What a spermidine synthase surface asks of a small binder

Our target is spermidine synthase from Enterobacterales, the enzyme that makes spermidine from putrescine, although the chain shown may be only one domain of it. Here is the target sequence: MALLGDFFKGSSLRPTEIIVLKVTDEYGDIIVADYDDYRVLRFEGINEQSKMLKSNVKLPVHNYIKSMLMAVAFTITDNVLVLGLGGGALVRTLNFLDKEIEIDVVELRKDVLSVARKCFSLPVSENISYHIEDAKRHLKKSIKHYDVIFSDLYSAFYMDPFQETESFLITCRERMNYNGWLVINYHEIPRRESPLHRSLIKIFGEVLFCRVPSGNVIIFAAKIKSDFPIAERRIQAERLLDKLGMDLYFLSKNIAPFP

The binder is a single chain of 80 residues, and this is where it started: MEEEPTEIDEATVTIEAEGNRYTFTFEYTEGDHTYQIIVTVDADDSTTPDDEIEEEVRALLRDLLNEMGFNFPGLELRLR

Backbone model:
């Protein structure tokens, strides 16, 4: 993937904005924009829904993606479910970390998948299946059990409220293998009195979280409780982050027990 | 296996200038959707001829289209 800055070197022209692709569907705009060494996906507004380093597409840029990925260090991970594709950052890095990992991806908007394929170096492999489907419907009909379920269900402006429902959590638990983990991209630490907090504690054997500097809070929910100490989970997550070649050890240290 | 380039059904290019700022909109159709590539550049006020700007943007558009797997066989992009 060529860097746009290199294209204009030695030119009297200075790019101020490059929208590589814009398309609109029934859910709104899908915009791909390039600046510096980055390619970003935006829906409407200024929020960078996904961000890719064009010189190295396999490395995640957003810290919340790195935080979500730590869960593959918590269990032997042979197959995963990804709810919400975005620009494909999770899928690209998962495929880089383990070429044999089986990945099912569920995305509601067919044009998000099309854009990810055209613009975000989305992997093509027999081990990776992309489904254009409502996440609730996919979870209901699936007979598979997953080692990790990643949930990143966002629109331009808000998280899909389905992610915080008891129905969602119960169904995810039913689709998890014995040592499986559910990973949710959320926006705050759930308050103890909240329905989400009560449902997580009721449904899962172990619940952890990681506060990300960008403001995201990643929730990790294990199907069963284990005797594995949190300090060891931090070490395993740190080793995974080291494989990505980035100085991000502080994310593994932010893993904490649910309040 | 690499996929074959996708042929574009229809394409138009428009150029809008506001001072030294040029906005190039390449619009194309694939299937039942219309897509846009939009390039905004600033040129030096006094030194850059319009034909040089057009040629550099045309080269960029070709590169972007190739990167995304599109093909314009026998068609030269015309900027207006």

Every structure here is a computed model, and every verdict on binding is likewise a calculation, based on how a structure prediction model judged the interface; nothing was measured. The starting design had strands in its first half, a long helix after them, and a loop near the end of the chain. How it sat on the target we cannot say, because the model gave no placement that could be trusted. So we began with a fold but no dependable contacts. Each design below made one replacement in the template, meaning the best design up to that point.

The first replacement was D42→E, on the binder's third strand. It made no real difference in the prediction, so the template kept D42. Neither version was placed with confidence, so there are no contacts to compare. Aspartate and glutamate carry the same negative charge and differ only in length, which may be why the swap mattered so little.

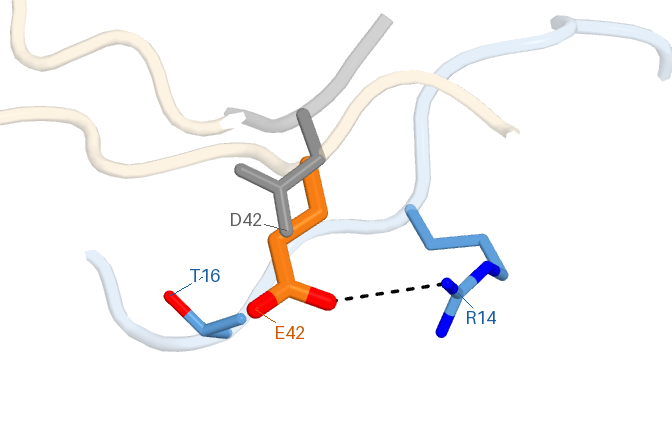
Close-up of D42→E on the binder, with the old side chain in gray, the new one in orange and the target's R14 and T16 in blue. The close-ups each come from a single predicted structure, whose polar contacts are dashed; only those that persist from model to model count as bonds in the text.

Next came E52→Y, at the start of the binder's helix. This brought a large predicted gain, and Y52 went into the template. With E52 there had been no trustworthy placement. With Y52 the binder had a modelled position in which the tyrosine side chain hydrogen-bonded to the target's S11 and to the backbone of S12, while also packing against S12 and L13. A likely reason is that tyrosine combines a polar hydroxyl with an aromatic ring, which suits a spot where serines sit beside a leucine.

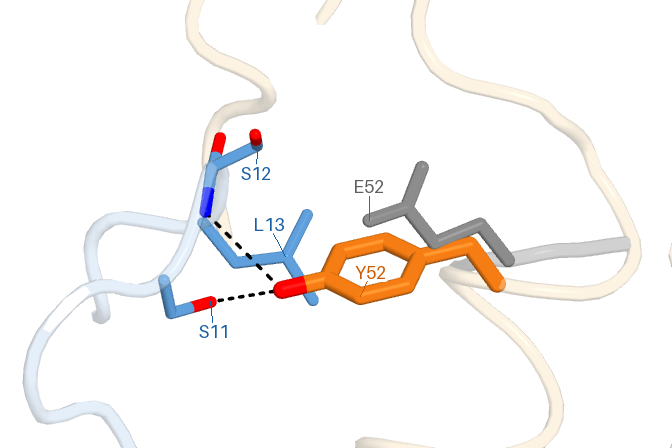
Close-up of E52→Y on the binder, with the target's S11, S12 and L13.

The third design carried D44→L, in the loop between the third strand and the helix. It came out ahead in the prediction, by a plain margin, and L44 joined the template. D44 had paired with the target's S12 backbone to backbone and rested against that same residue. L44 kept both contacts and reached R14 as well. Elsewhere, the binder's D42 now formed a salt bridge with R14, the binder's R21 came near R14 with the same positive charge, and Y52 gave up its packing on S12. The simplest inference is that leucine offers more nonpolar surface to pack with than aspartate does.

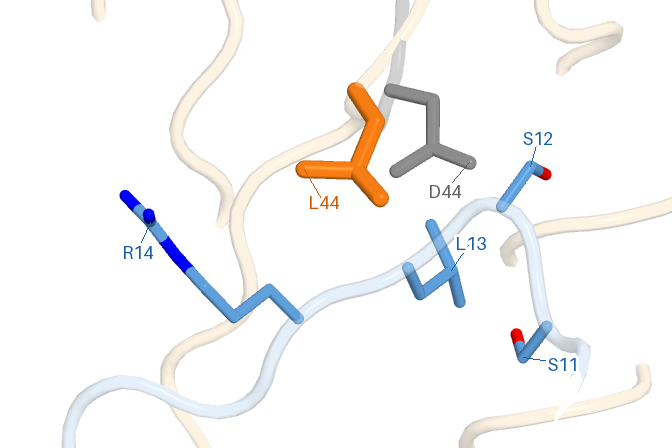
Close-up of D44→L on the binder, with the target's S11, S12, L13 and R14.

Then T40→K, on the third strand. The calculation saw no meaningful change, and T40 stayed. The backbone of this residue bonded to the backbones of the target's T16 and E17, with a further backbone hydrogen bond to T16, and all of that survived. The lysine added packing and a salt bridge with E17. Away from the site, the binder's T48 picked up a hydrogen bond to S12, and R21 no longer crowded R14. On paper that looks like an improvement, yet the prediction did not reward it, and the contacts do not tell us why.

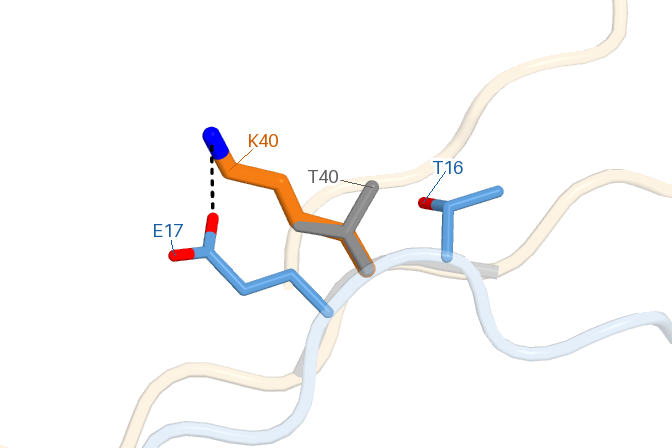
Close-up of T40→K on the binder, with the target's T16 and E17.

One step along the same strand came V41→E. It was strongly disfavored by the calculation, and the template kept V41. The valine had packed against the target's F8 and L13, both nonpolar. With glutamate there, the model no longer gave a placement worth trusting. A negative charge facing a phenylalanine and a leucine has nothing to pair with, which is probably the trouble.

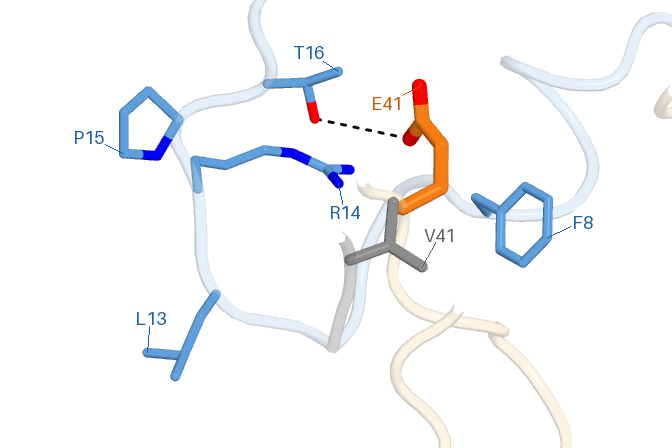
Close-up of V41→E on the binder, with the target's F8, L13, R14, P15 and T16.

The next design had R21→Y, on the binder's second strand. It fell behind in the prediction, and R21 was retained. The arginine's one noted contact looked unhelpful, a positive charge close to the target's positive R14. The tyrosine removed that and packed on T16. Meanwhile the binder's H33 gained packing on D25 and T48 a hydrogen bond to S12, but V41 lost its packing on L13. That last loss may be part of the story; the contacts as a whole do not settle it.

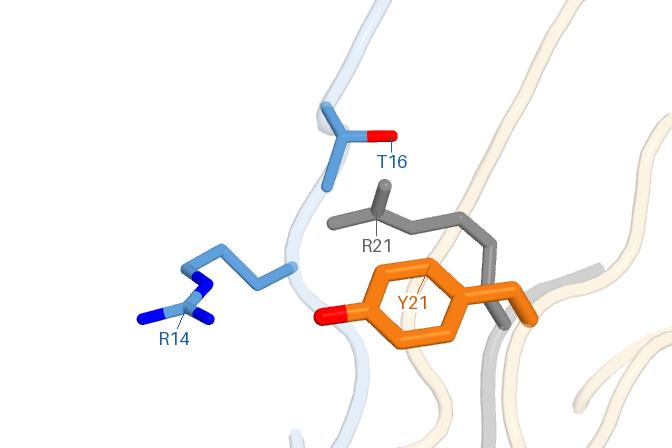
Close-up of R21→Y on the binder, with the target's R14 and T16.

D42→E was then tried again, this time in a template whose placement could be read. Once more it was predicted to be harmless, neither helping nor hurting, and D42 remained. Both side chains formed a salt bridge with the target's R14, and both residues kept their backbone pairing with it. The only other shift was that R21 moved out of R14's neighborhood. It seems that what counts here is the negative charge, with the extra length of glutamate making little difference.

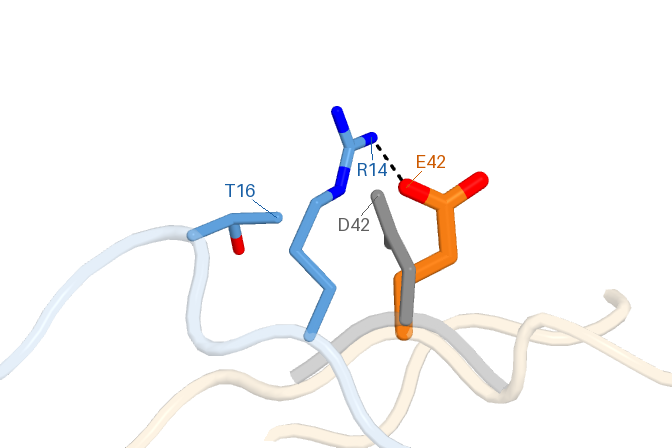
Close-up of D42→E on the binder in the later template, with the target's R14 and T16.

V39→I followed, in the middle of the third strand. The prediction was level with the template, so V39 stayed. Valine packed on the target's I18, and so did isoleucine. Both are branched and nonpolar, so one plausibly stands in for the other.

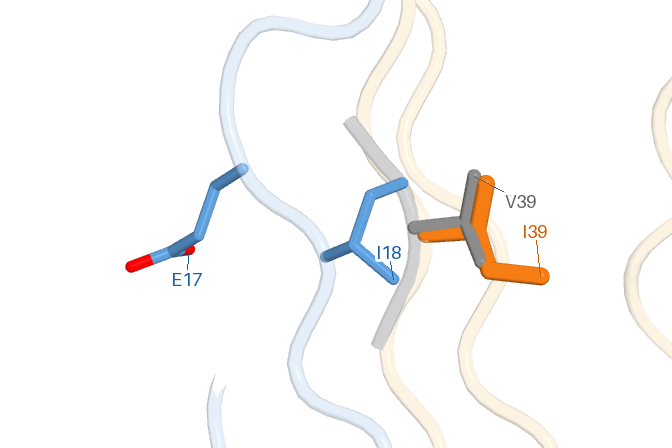
Close-up of V39→I on the binder, with the target's E17 and I18.

At the near end of that strand, Q36→F was a predicted loss of moderate size, and Q36 was kept. The backbone pairing with the target's K22 was the same before and after, and neither side chain had a noted contact of its own with the target. Elsewhere V41 gained packing on P15, and R21 and R14 were no longer close. None of this accounts for the drop, so the reason stays open.

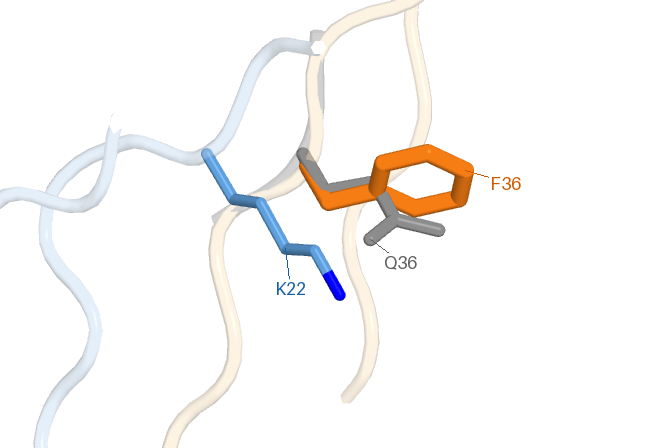
Close-up of Q36→F on the binder, with the target's K22.

On the helix, A59→N made next to no difference by the calculation, and A59 stayed in place. Alanine packed against the target's F7, and asparagine did the same. Both are fairly small, which may be why the contact carried over.

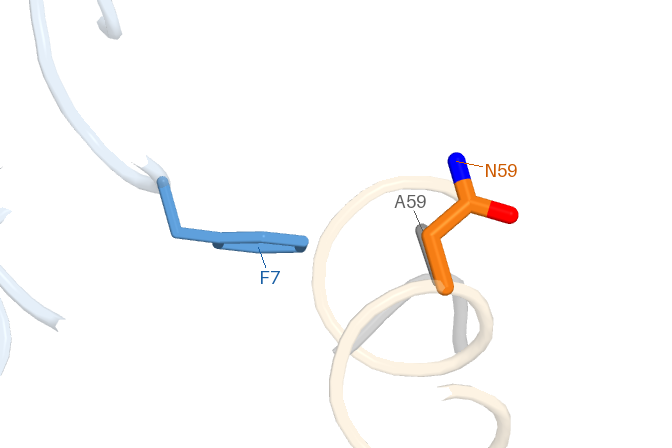
Close-up of A59→N on the binder, with the target's F7.

Back on the third strand, I38→Q was predicted to be quite harmful, and the template held on to I38. Here the contact at the site looked unchanged: the backbone pairing with the target's I19 persisted, and the side chain still packed on it. What went missing was D42's salt bridge with R14, along with the closeness of R21 to R14. A polar amide is a poorer partner for an isoleucine than another isoleucine is, and that probably contributes.

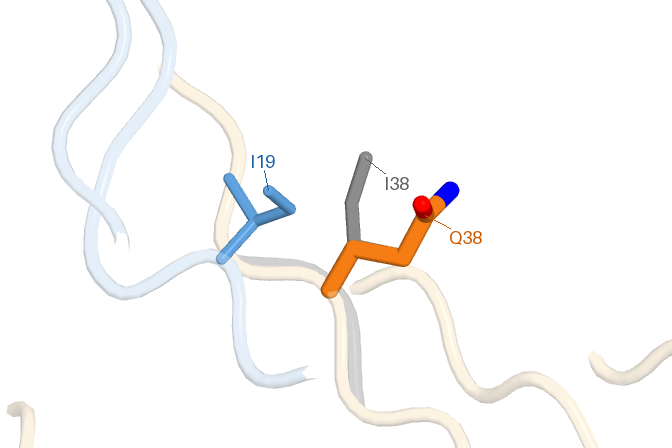
Close-up of I38→Q on the binder, with the target's I19.

Position 39 then came up a second time, as V39→A. This one fell far behind in the prediction, and V39 was kept. Where valine had packed on the target's I18, alanine made only slight contact with I18 and E17. V41 gained packing on P15 and R21 drew away from R14, without rescuing the design. Set beside the isoleucine version, the likeliest reading is size: alanine is too small to cover I18.

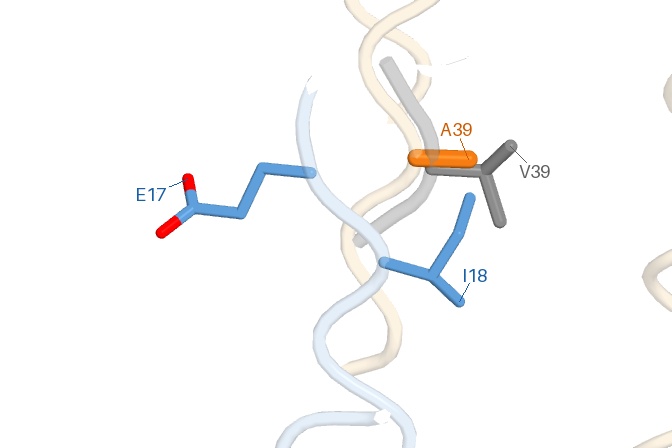
Close-up of V39→A on the binder, with the target's E17 and I18.

Y35→K, nearer the start of the strand, also brought a heavy predicted loss, so Y35 remained. The tyrosine had packed on the target's L21 and V23. With lysine, the confident placement disappeared. Exchanging an aromatic ring for a charged chain beside two nonpolar residues is a likely cause.

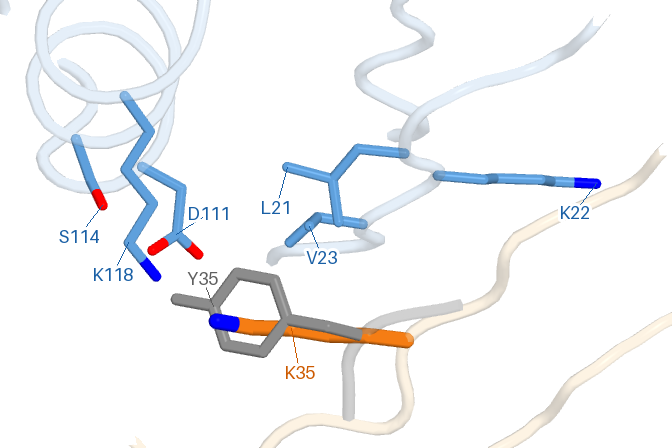
Close-up of Y35→K on the binder, with the target's L21, K22, V23, D111, S114 and K118.

F70→Y sits in the loop after the helix. It was favored by the calculation, by a plain margin, and Y70 entered the template. The phenylalanine had packed on the target's K118. The tyrosine kept that packing and added a hydrogen bond to the same lysine, while R21 and R14 were no longer close. The new hydroxyl gives K118 a polar partner without giving up the ring, which fits the gain.

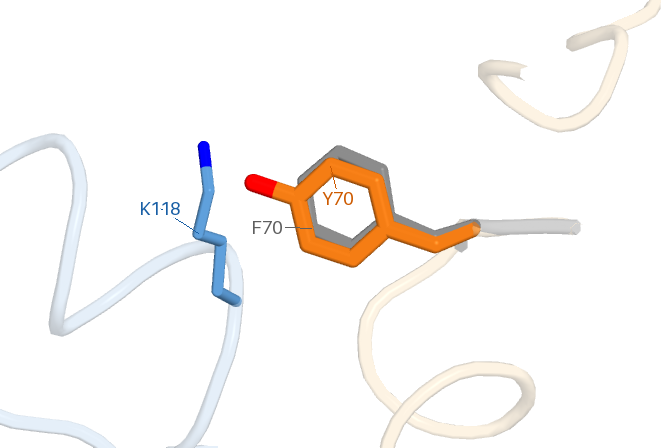
Close-up of F70→Y on the binder, with the target's K118.

Position 41 returned as V41→A. The prediction dropped sharply, and V41 stayed. Alanine still packed on the target's L13 but lost F8. The neighborhood rearranged too: the binder's E56 left L13 for S11 and S12, hydrogen-bonding to the backbone of S12, while Y52 lost its hydrogen bond to S11 and A59 its packing on F7. Alanine's smaller nonpolar surface is the probable root of it.

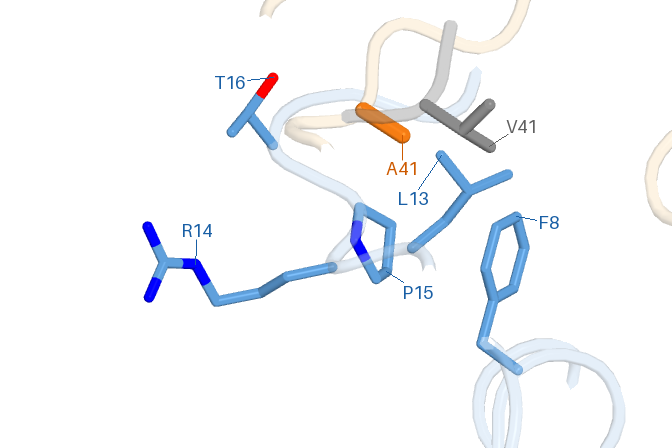
Close-up of V41→A on the binder, with the target's F8, L13, R14, P15 and T16.

That leaves the template with Y52, L44 and Y70 as the overall best, predicted to be far better than the starting design and now placed with confidence. Its sequence is: MEEEPTEIDEATVTIEAEGNRYTFTFEYTEGDHTYQIIVTVDALDSTTPDDYIEEEVRALLRDLLNEMGYNFPGLELRLR

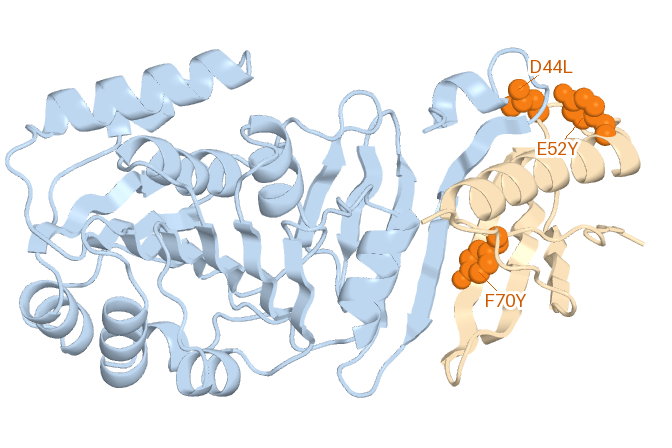
The whole final complex, with the target in pale blue, the binder in pale orange and the side chains that differ from the start as orange spheres.

So what does this target seem to want? Above all, the predictions favor a binder strand lying along the target strand from L13 to T24, joined to it by backbone hydrogen bonds, with a helix packing beside it on F7, F8, L13 and V20. On the strand, nonpolar side chains carry the most weight. Position 39 needs a branched one, valine or isoleucine, to cover I18. Position 41 did best with valine over F8 and L13; alanine and glutamate both cost dearly. Keep isoleucine at 38 and an aromatic at 35, and avoid putting a polar amide or a charge in their place.

At the edges, tyrosine does well where a ring and a hydroxyl can both be used, at 52 beside S11, S12 and L13, and at 70 on K118. Leucine at 44 is favored over aspartate near S12 and R14. At 42 either acid will do. Positions 40 and 59 tolerated the one change each received, so they look like places with some freedom. Glutamine at 36 and arginine at 21 were each preferred to the single aromatic tried there, for reasons the contacts leave unclear. And a new contact is no guarantee: the added salt bridge to E17 bought no predicted improvement.